Side-chain changes in a minibinder against SixA

A tryptophan on a loop marks this site on the bacterial phosphohistidine phosphatase SixA. Acidic residues and a lysine share its loop, while nearby strands and helices supply hydrophobic side chains. Facing them is a helical minibinder of 69 residues. All structures and binding outcomes here are computed rather than measured.

Target sequence: MDLILWRHAEAEPGDEGLPDIERALTPKGQKQAKRMGQWLDSQLPESCRILVSPAVRTVQTAEGLGRKYKTVPALAPGAEAAAILKAANWPASKETVVIVGHQPTLGQVAALLLAGEELDWEMKKAGAWWFVQREPEEPVTLKAVMSADLVVK

Starting binder: SASLDKLESIFNQLEELLRESGGENPYAYFLQLQLVDEMEKRAPGSDEARKQRIAELRKRAEEEIKKFQ

The two are predicted to dock like this:
Amino acid sequence: MDLILWRHAEAEPGDEGLPDIERALTPKGQKQAKRMGQWLDSQLPESCRILVSPAVRTVQTAEGLGRKYKTVPALAPGAEAAAILKAANWPASKETVVIVGHQPTLGQVAALLLAGEELDWEMKKAGAWWFVQREPEEPVTLKAVMSADLVVK
Amino acid sequence: SASLDKLESIFNQLEELLRESGGENPYAYFLQLQLVDEMEKRAPGSDEARKQRIAELRKRAEEEIKKFQ
Repeated sequence: MDLILWRHAEAEPGDEGLPDIERALTPKGQKQAKRMGQWLDSQLPESCRILVSPAVRTVQTAEGLGRKYKTVPALAPGAEAAAILKAANWPASKETVVIVGHQPTLGQVAALLLAGEELDWEMKKAGAWWFVQREPEEPVTLKAVMSADLVVK
Repeated sequence: SASLDKLESIFNQLEELLRESGGENPYAYFLQLQLVDEMEKRAPGSDEARKQRIAELRKRAEEEIKKFQ
């Protein structure tokens, strides 16, 4: 199974009266999402599941990919790492899965997959980590680690 | 839970990714530093050769990251 963890791009800071879930991407964040989305689209198989947190910033990030996606309330800010893996059906999904979500949860999932513990590992805004596990008894491997500033054009 | 051996194996996988890409992915080196941070937390009680190898892994990742700063 292939699993991609994609952190939302740069978002506006919160202000008074604006619910956190409504914070939108900055102009820089929109460029980041477009660059990462174009790269991901070039790498992803035609058949994949795109699961997105219902927050505006994660939806706007996913729009950069240009594919159909589903918003999943279980992926909202404050989600547990286990909820991410359950939503993805890791490691049993027959399709490649992309999760568009938030810190600290995505870093915790990455640490759980690689180090066996939920640790608050850092992921760059708009960054993506691509995990592979081919057989249940084989170790999880990394296929790619990408950020918007490394994507060419 | 992961052992020191598993963490070092992941570090080495990242080195292979970097070698294949020509070392132009500073984000992968940043992940290597997070792996080393975790190895250092788990190293108390391991032998001197192991501790020295972990220190060498940190040095390698830090030297590579400097090229992008």

Every mutation is made in the binder, and each mutant is compared with the parent sequence, meaning the best design up to that point.

1. Problem: Arg42, in the binder's second helix, forms a salt bridge with target Glu117. Does Arg42→Phe affect binding? Solution: It seems to: predicted binding weakens, and Arg42 stays. The mutant cannot be placed reliably on the target, so its contacts are unknown. Phenylalanine has no charge to offer a carboxylate, which makes loss of the salt bridge the likely cause.

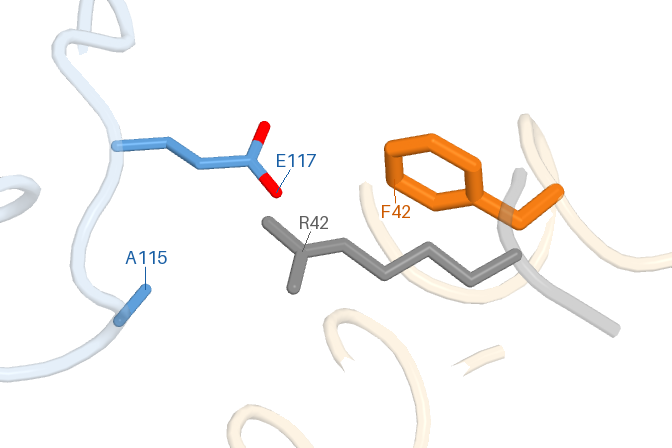
Arg42→Phe near target Ala115 and Glu117, with the old side chain gray, the new one orange and target residues blue. In every panel, a dashed line is a polar contact in that particular model; the text counts only contacts that most of the models share.

2. Problem: Tyr27, in the second helix, lies against target Met123, Lys124, Trp129, Val145 and Met146, and hydrogen bonds to Trp129 and the Lys124 backbone. With Tyr27→Ala, would the binder hold on more firmly? Solution: Yes, far more firmly by prediction, and this mutant becomes the parent sequence. Ala27 only grazes target Lys124, Val145 and Ser147, while binder Ile10 replaces Leu7 against target Ala115. Perhaps the ring is too bulky for this spot, and accommodating it costs more than its contacts repay.

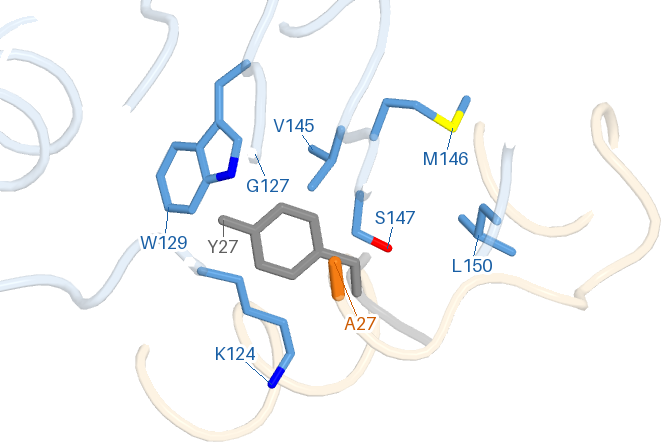
Tyr27→Ala among target Lys124, Trp129, Val145, Met146 and Ser147.

3. Problem: Pro26, early in the second helix, rests on target Leu150. Is Pro26→Ser a gain or a loss for binding, in your view? Solution: Seemingly neither; the prediction is a wash, and Pro26 stays. Ser26 hydrogen bonds to target Lys124 instead, so a polar contact may roughly compensate for the lost nonpolar one.

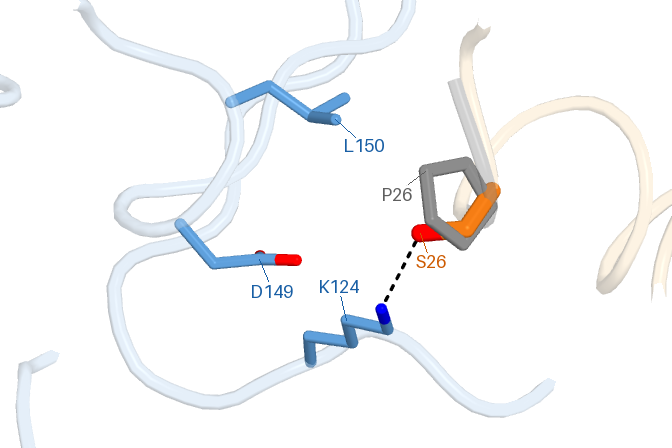
Pro26→Ser with target Lys124, Asp149 and Leu150.

4. Problem: Lys6, in the first helix, leans on target Ala115. Might Lys6→Met make this a weaker binder? Solution: Yes, a weaker binder is predicted, so Lys6 is kept. Met6 still meets Ala115, and packing alone does not explain the difference. The missing positive charge may matter beside the target's acidic loop.

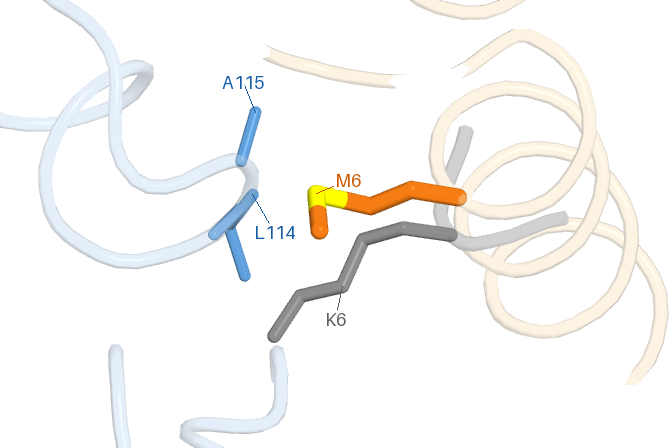
Lys6→Met beside target Leu114 and Ala115.

5. Problem: Ile65, in the third helix, has no lasting contact with the target. Tell me whether Ile65→Tyr affects binding. Solution: It seems to: predicted binding improves, and Tyr65 joins Ala27 in the parent sequence. The tyrosine hydrogen bonds to target Lys124. Its greater length and polar tip probably let it reach a partner unavailable to isoleucine.

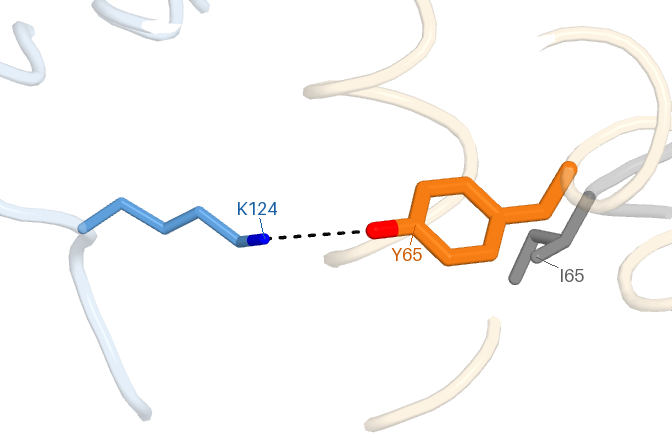
Ile65→Tyr with target Lys124.

6. Problem: Ser3, in the binder's opening loop, makes no consistent contact with the target. Given Ser3→His, would the binder grip more firmly? Solution: No, far less firmly in the prediction, and Ser3 remains. His3 just brushes target Ala115, but contacts change elsewhere. Binder Ile10 leaves target Ala115, binder Pro26 leaves target Leu150, and binder Leu17 moves from target Ala144 to Lys143. The larger residue appears to disturb how the whole binder sits.

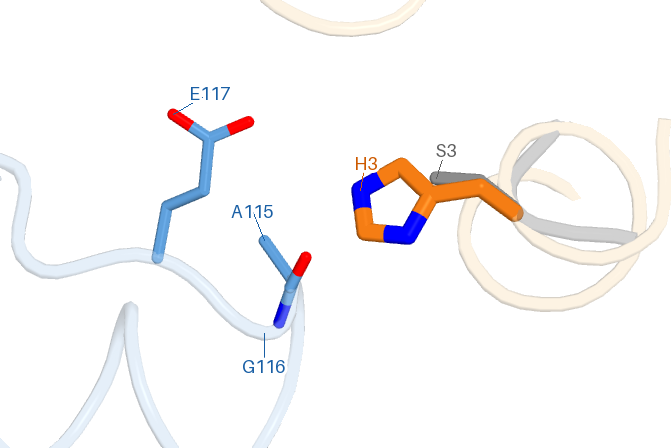
Ser3→His near target Ala115, Gly116 and Glu117, with the old binder laid onto the new pose.

7. Problem: Leu35, in the second helix, presses against target Trp121. Would you call Leu35→Val a gain or a loss? Solution: Seemingly a gain in computed binding, and Val35 is carried forward. Valine touches the same tryptophan, so the contacts offer no clear explanation. A shorter hydrophobic side chain may let the helix settle more comfortably against the broad indole ring.

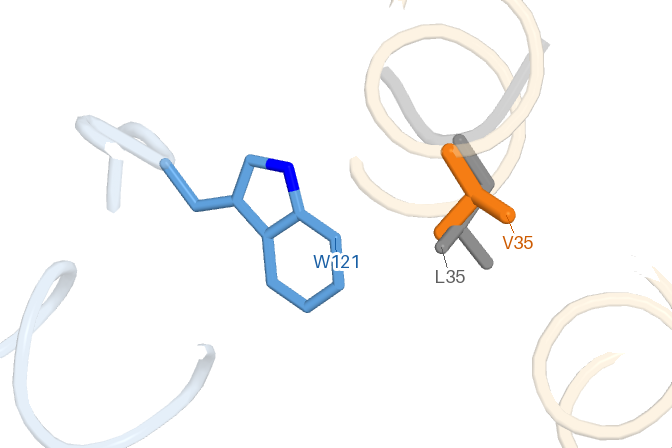
Leu35→Val beside target Trp121.

8. Problem: Ala28, in the second helix, lightly touches target Val145. I wonder whether Ala28→Phe makes this a weaker binder. Solution: Yes, a far weaker one by prediction, and Ala28 stays. Phe28 does settle against Val145, but binder Leu14 loses target Leu142 and binder Phe30 loses target Lys124. The ring probably acts as a wedge, gaining local contact while prying other parts of the interface apart.

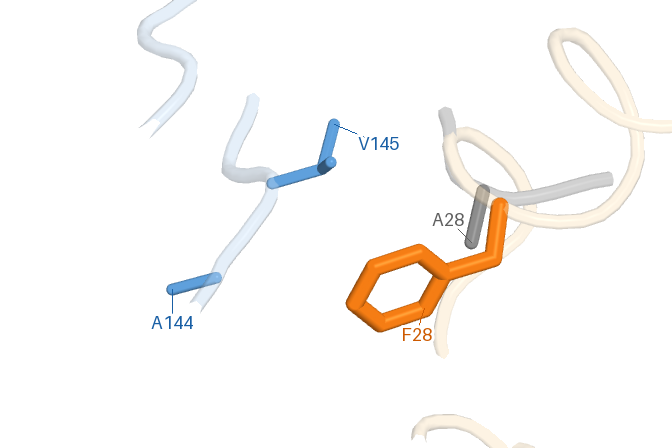
Ala28→Phe with target Ala144 and Val145.

9. Problem: Glu24, in the loop before the second helix, skims target Leu150. Does Glu24→Lys affect binding? Solution: It doesn't appear to: predicted binding is about the same, and the parent sequence stands. Lys24 skims Leu150 just as lightly. Even a reversal of charge is tolerated, presumably because this side chain faces mostly solvent.

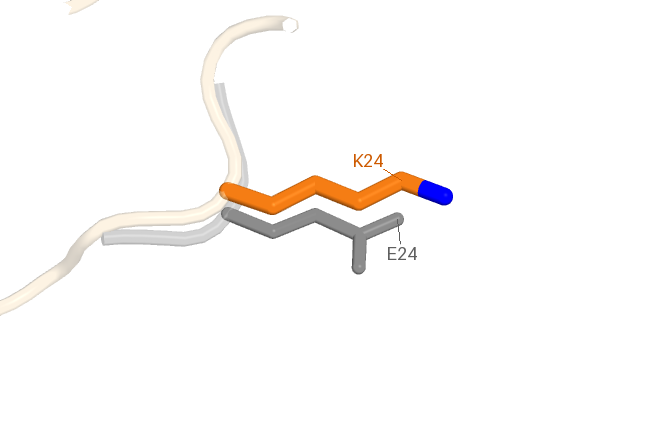
Glu24→Lys, with no target residue close enough to be drawn.

10. Problem: Binder Lys6 still lies against target Ala115. With Lys6→Arg, would the binder hold the target more firmly? Solution: No, it is expected to hold about as firmly as before, so Lys6 remains. Arg6 keeps the Ala115 contact and adds a hydrogen bond to the backbone of target Leu114, without evident benefit. Since arginine can stand in for lysine and methionine falls short, positive charge is plausibly what counts here.

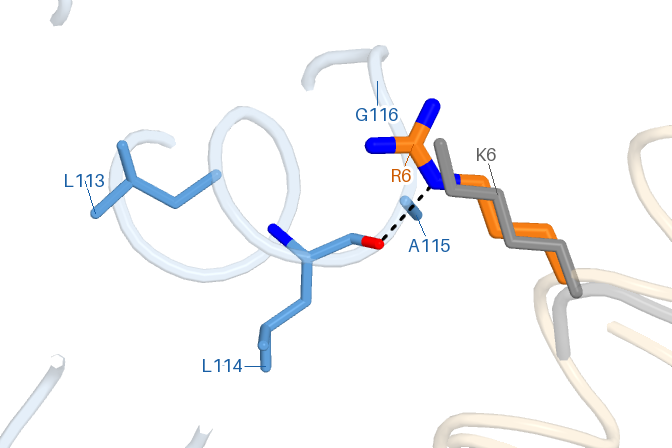
Lys6→Arg alongside target Leu113, Leu114, Ala115 and Gly116.

11. Problem: Leu31, in the second helix, nestles against target Trp121 and Trp129. Would you kindly judge whether Leu31→Arg is a gain or a loss? Solution: Seemingly a large loss in predicted binding, and Leu31 is retained. No dependable bound arrangement emerges for this mutant. The likely difficulty is that arginine brings a charge into a hydrophobic patch, where it would have to give up its surrounding water.

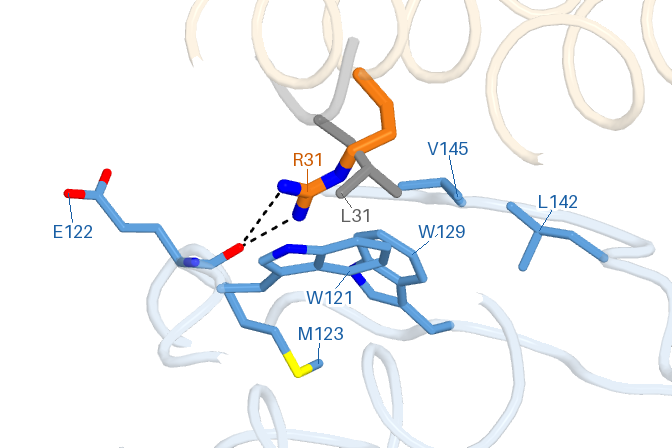
Leu31→Arg among target Trp121, Met123, Trp129, Leu142 and Val145.

12. Problem: Ser1, at the tip of the binder's opening loop, has only a glancing contact with target Glu117. Might Ser1→Asn weaken the binder? Solution: The modelled binding is no weaker, just equivalent, and Ser1 stays. Asn1 finds no regular partner on the target. Chain ends are often mobile, so there is probably little to lose.

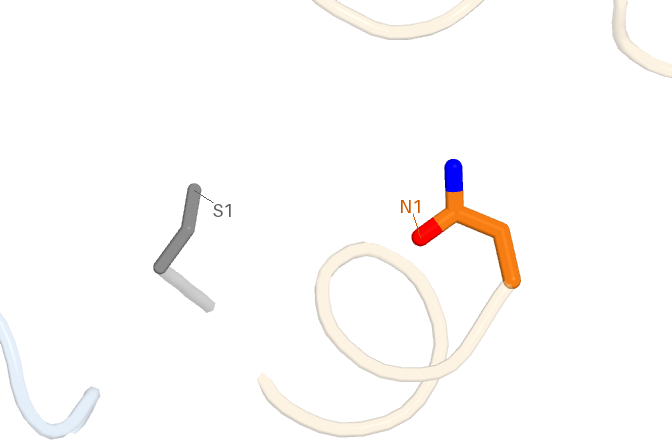
Ser1→Asn, with the old binder laid onto the new pose and no target residue near enough to be drawn.

13. Problem: Glu38, in the second helix, sits against target Leu119. Tell me whether Glu38→Leu affects binding. Solution: It seems to: computed binding weakens, so Glu38 is kept. Leu38 also meets Leu119. At target Ala115, however, binder Lys6 and Ile10 give way to packing by Leu7 and a backbone hydrogen bond from Ala2, and binder Pro26 loses target Leu150. Pairing leucine with leucine looks sensible locally, but it apparently shifts the binder into a poorer fit.

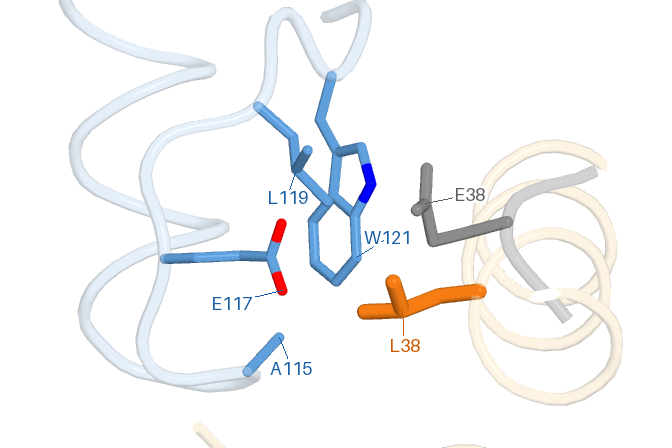
Glu38→Leu near target Ala115, Glu117, Leu119 and Trp121.

14. Problem: Gln34, in the second helix, lies along target Trp121 and Glu122 and hydrogen bonds to the Glu122 backbone. Would Gln34→Met give a firmer hold? Solution: No, the predicted hold is about as firm as before, and Gln34 remains. Met34 touches the same residues without the hydrogen bond. This suggests that the packing of a long, flexible side chain can suffice here.

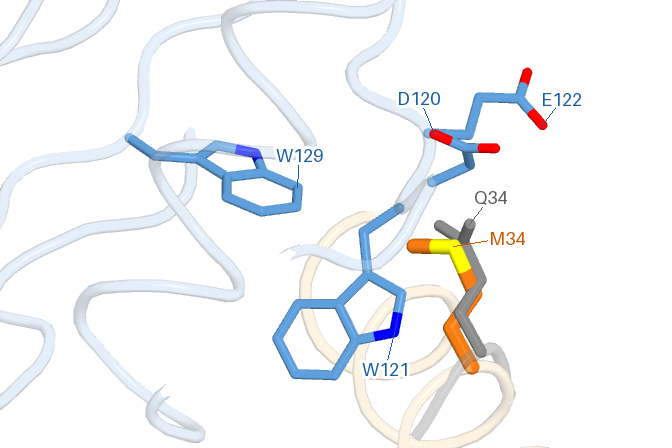
Gln34→Met with target Asp120, Trp121, Glu122 and Trp129.

15. Problem: Asn25, in the loop leading into the second helix, hydrogen bonds to the backbone of target Val145 and contacts target Leu150. Is Asn25→Asp a gain or a loss, in your view? Solution: Seemingly neither; computed binding is level, and Asn25 stays. Asp25 contacts target Met146, Ser147 and Leu150, hydrogen bonding to the backbone and side chain of Ser147. Binder Ala27 and Ala28 close onto target Val145, with Ala27 also reaching Met146. These additions may be offset by the lost Val145 hydrogen bond and the cost of partly burying a charge.

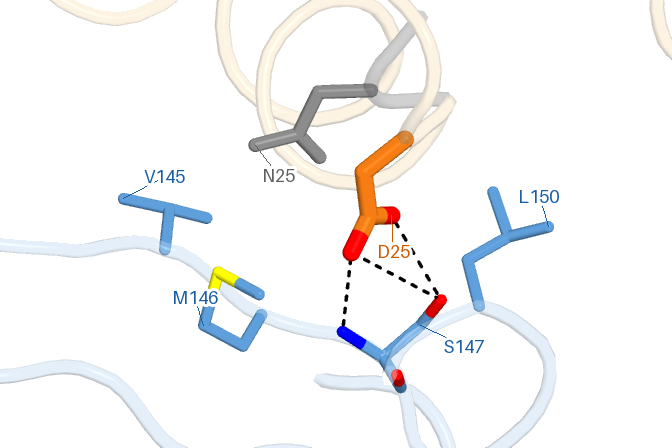
Asn25→Asp beside target Val145, Met146, Ser147 and Leu150.

16. Problem: Binder Ser1 still only just reaches target Glu117. Could you tell me whether Ser1→His makes a weaker binder? Solution: Not weaker, just equivalent by prediction, and the parent sequence is unchanged. His1 rests against Glu117 and hydrogen bonds to it. Serine, asparagine and histidine all fare alike, perhaps because water competes well for hydrogen bonds at an exposed chain end.

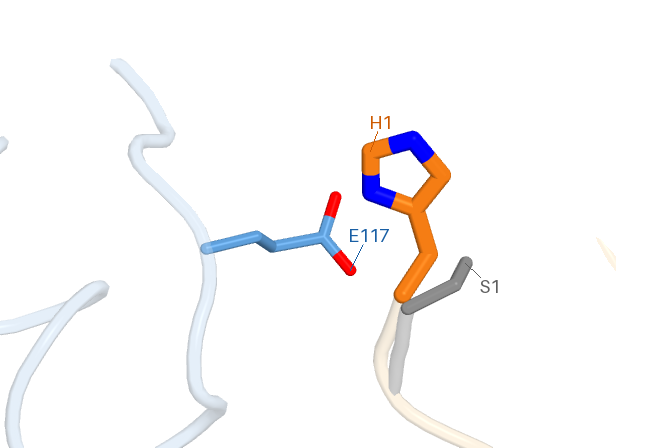
Ser1→His with target Glu117.

17. Problem: Leu7, in the first helix, makes only faint contact with target Ala115 and Trp121. Does Leu7→Asp affect binding? Solution: It seems to: predicted binding weakens greatly, and Leu7 stays. Asp7 has no stable contact with the target, though losing such light touches hardly explains so large an effect. Leucine may support the packing of the binder's own helices, and aspartate may also be unwelcome near the target's acidic loop.

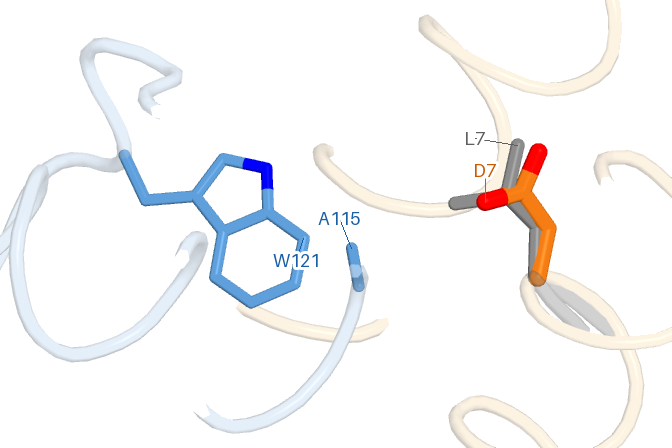
Leu7→Asp near target Ala115 and Trp121.

The best design overall carries Tyr27→Ala, Leu35→Val and Ile65→Tyr. It is predicted to bind far better than the starting binder, and its interface is modelled with confidence.

Final binder: SASLDKLESIFNQLEELLRESGGENPAAYFLQLQVVDEMEKRAPGSDEARKQRIAELRKRAEEEYKKFQ

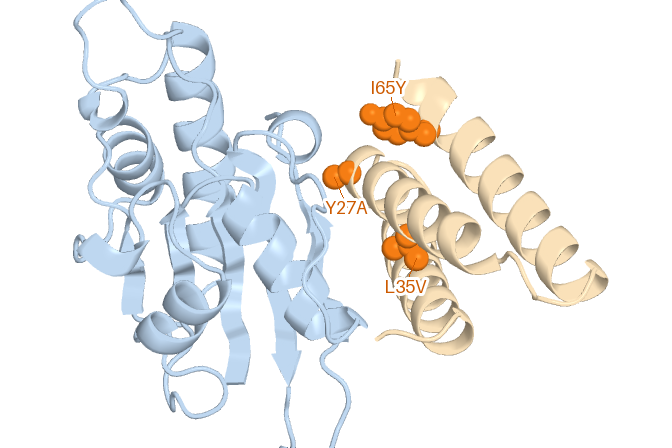
The whole final complex, with the target pale blue, the binder pale orange and side chains that differ from the start as orange spheres.

What, then, does this target want from a binder? The predictions favor a hydrophobic center of moderate size, with binder Leu31 against target Trp121 and Trp129, and a compact valine at position 35 against Trp121. Beside them, position 34 takes a long side chain, glutamine or methionine, and binder Phe30 covers target Glu122 and Lys124. The first helix extends the surface, placing Ile10 on target Leu114 and Ala115, and Gln13, Leu14 and Leu17 along the target strand from Thr141 to Lys143. Binder Asn25 and Pro26 meet target Leu150, although aspartate and serine, respectively, serve about as well.

Around that center, the predictions favor polar residues: Arg42 paired with target Glu117, a positive charge at position 6, and glutamate over leucine at 38. Tyrosine is preferred to isoleucine at 65, though its hydrogen bond to target Lys124 is not among the final model's steady contacts. Binder positions 1 and 24 tolerate the substitutions tried.

The changes to avoid, by prediction, are bulky rings at binder positions 3, 27 and 28, where small residues fare far better, and charged replacements like aspartate for Leu7 or arginine for Leu31. Extra contacts alone do not ensure better predicted binding here, and each side chain seems to help only if it lets the rest of the binder sit well.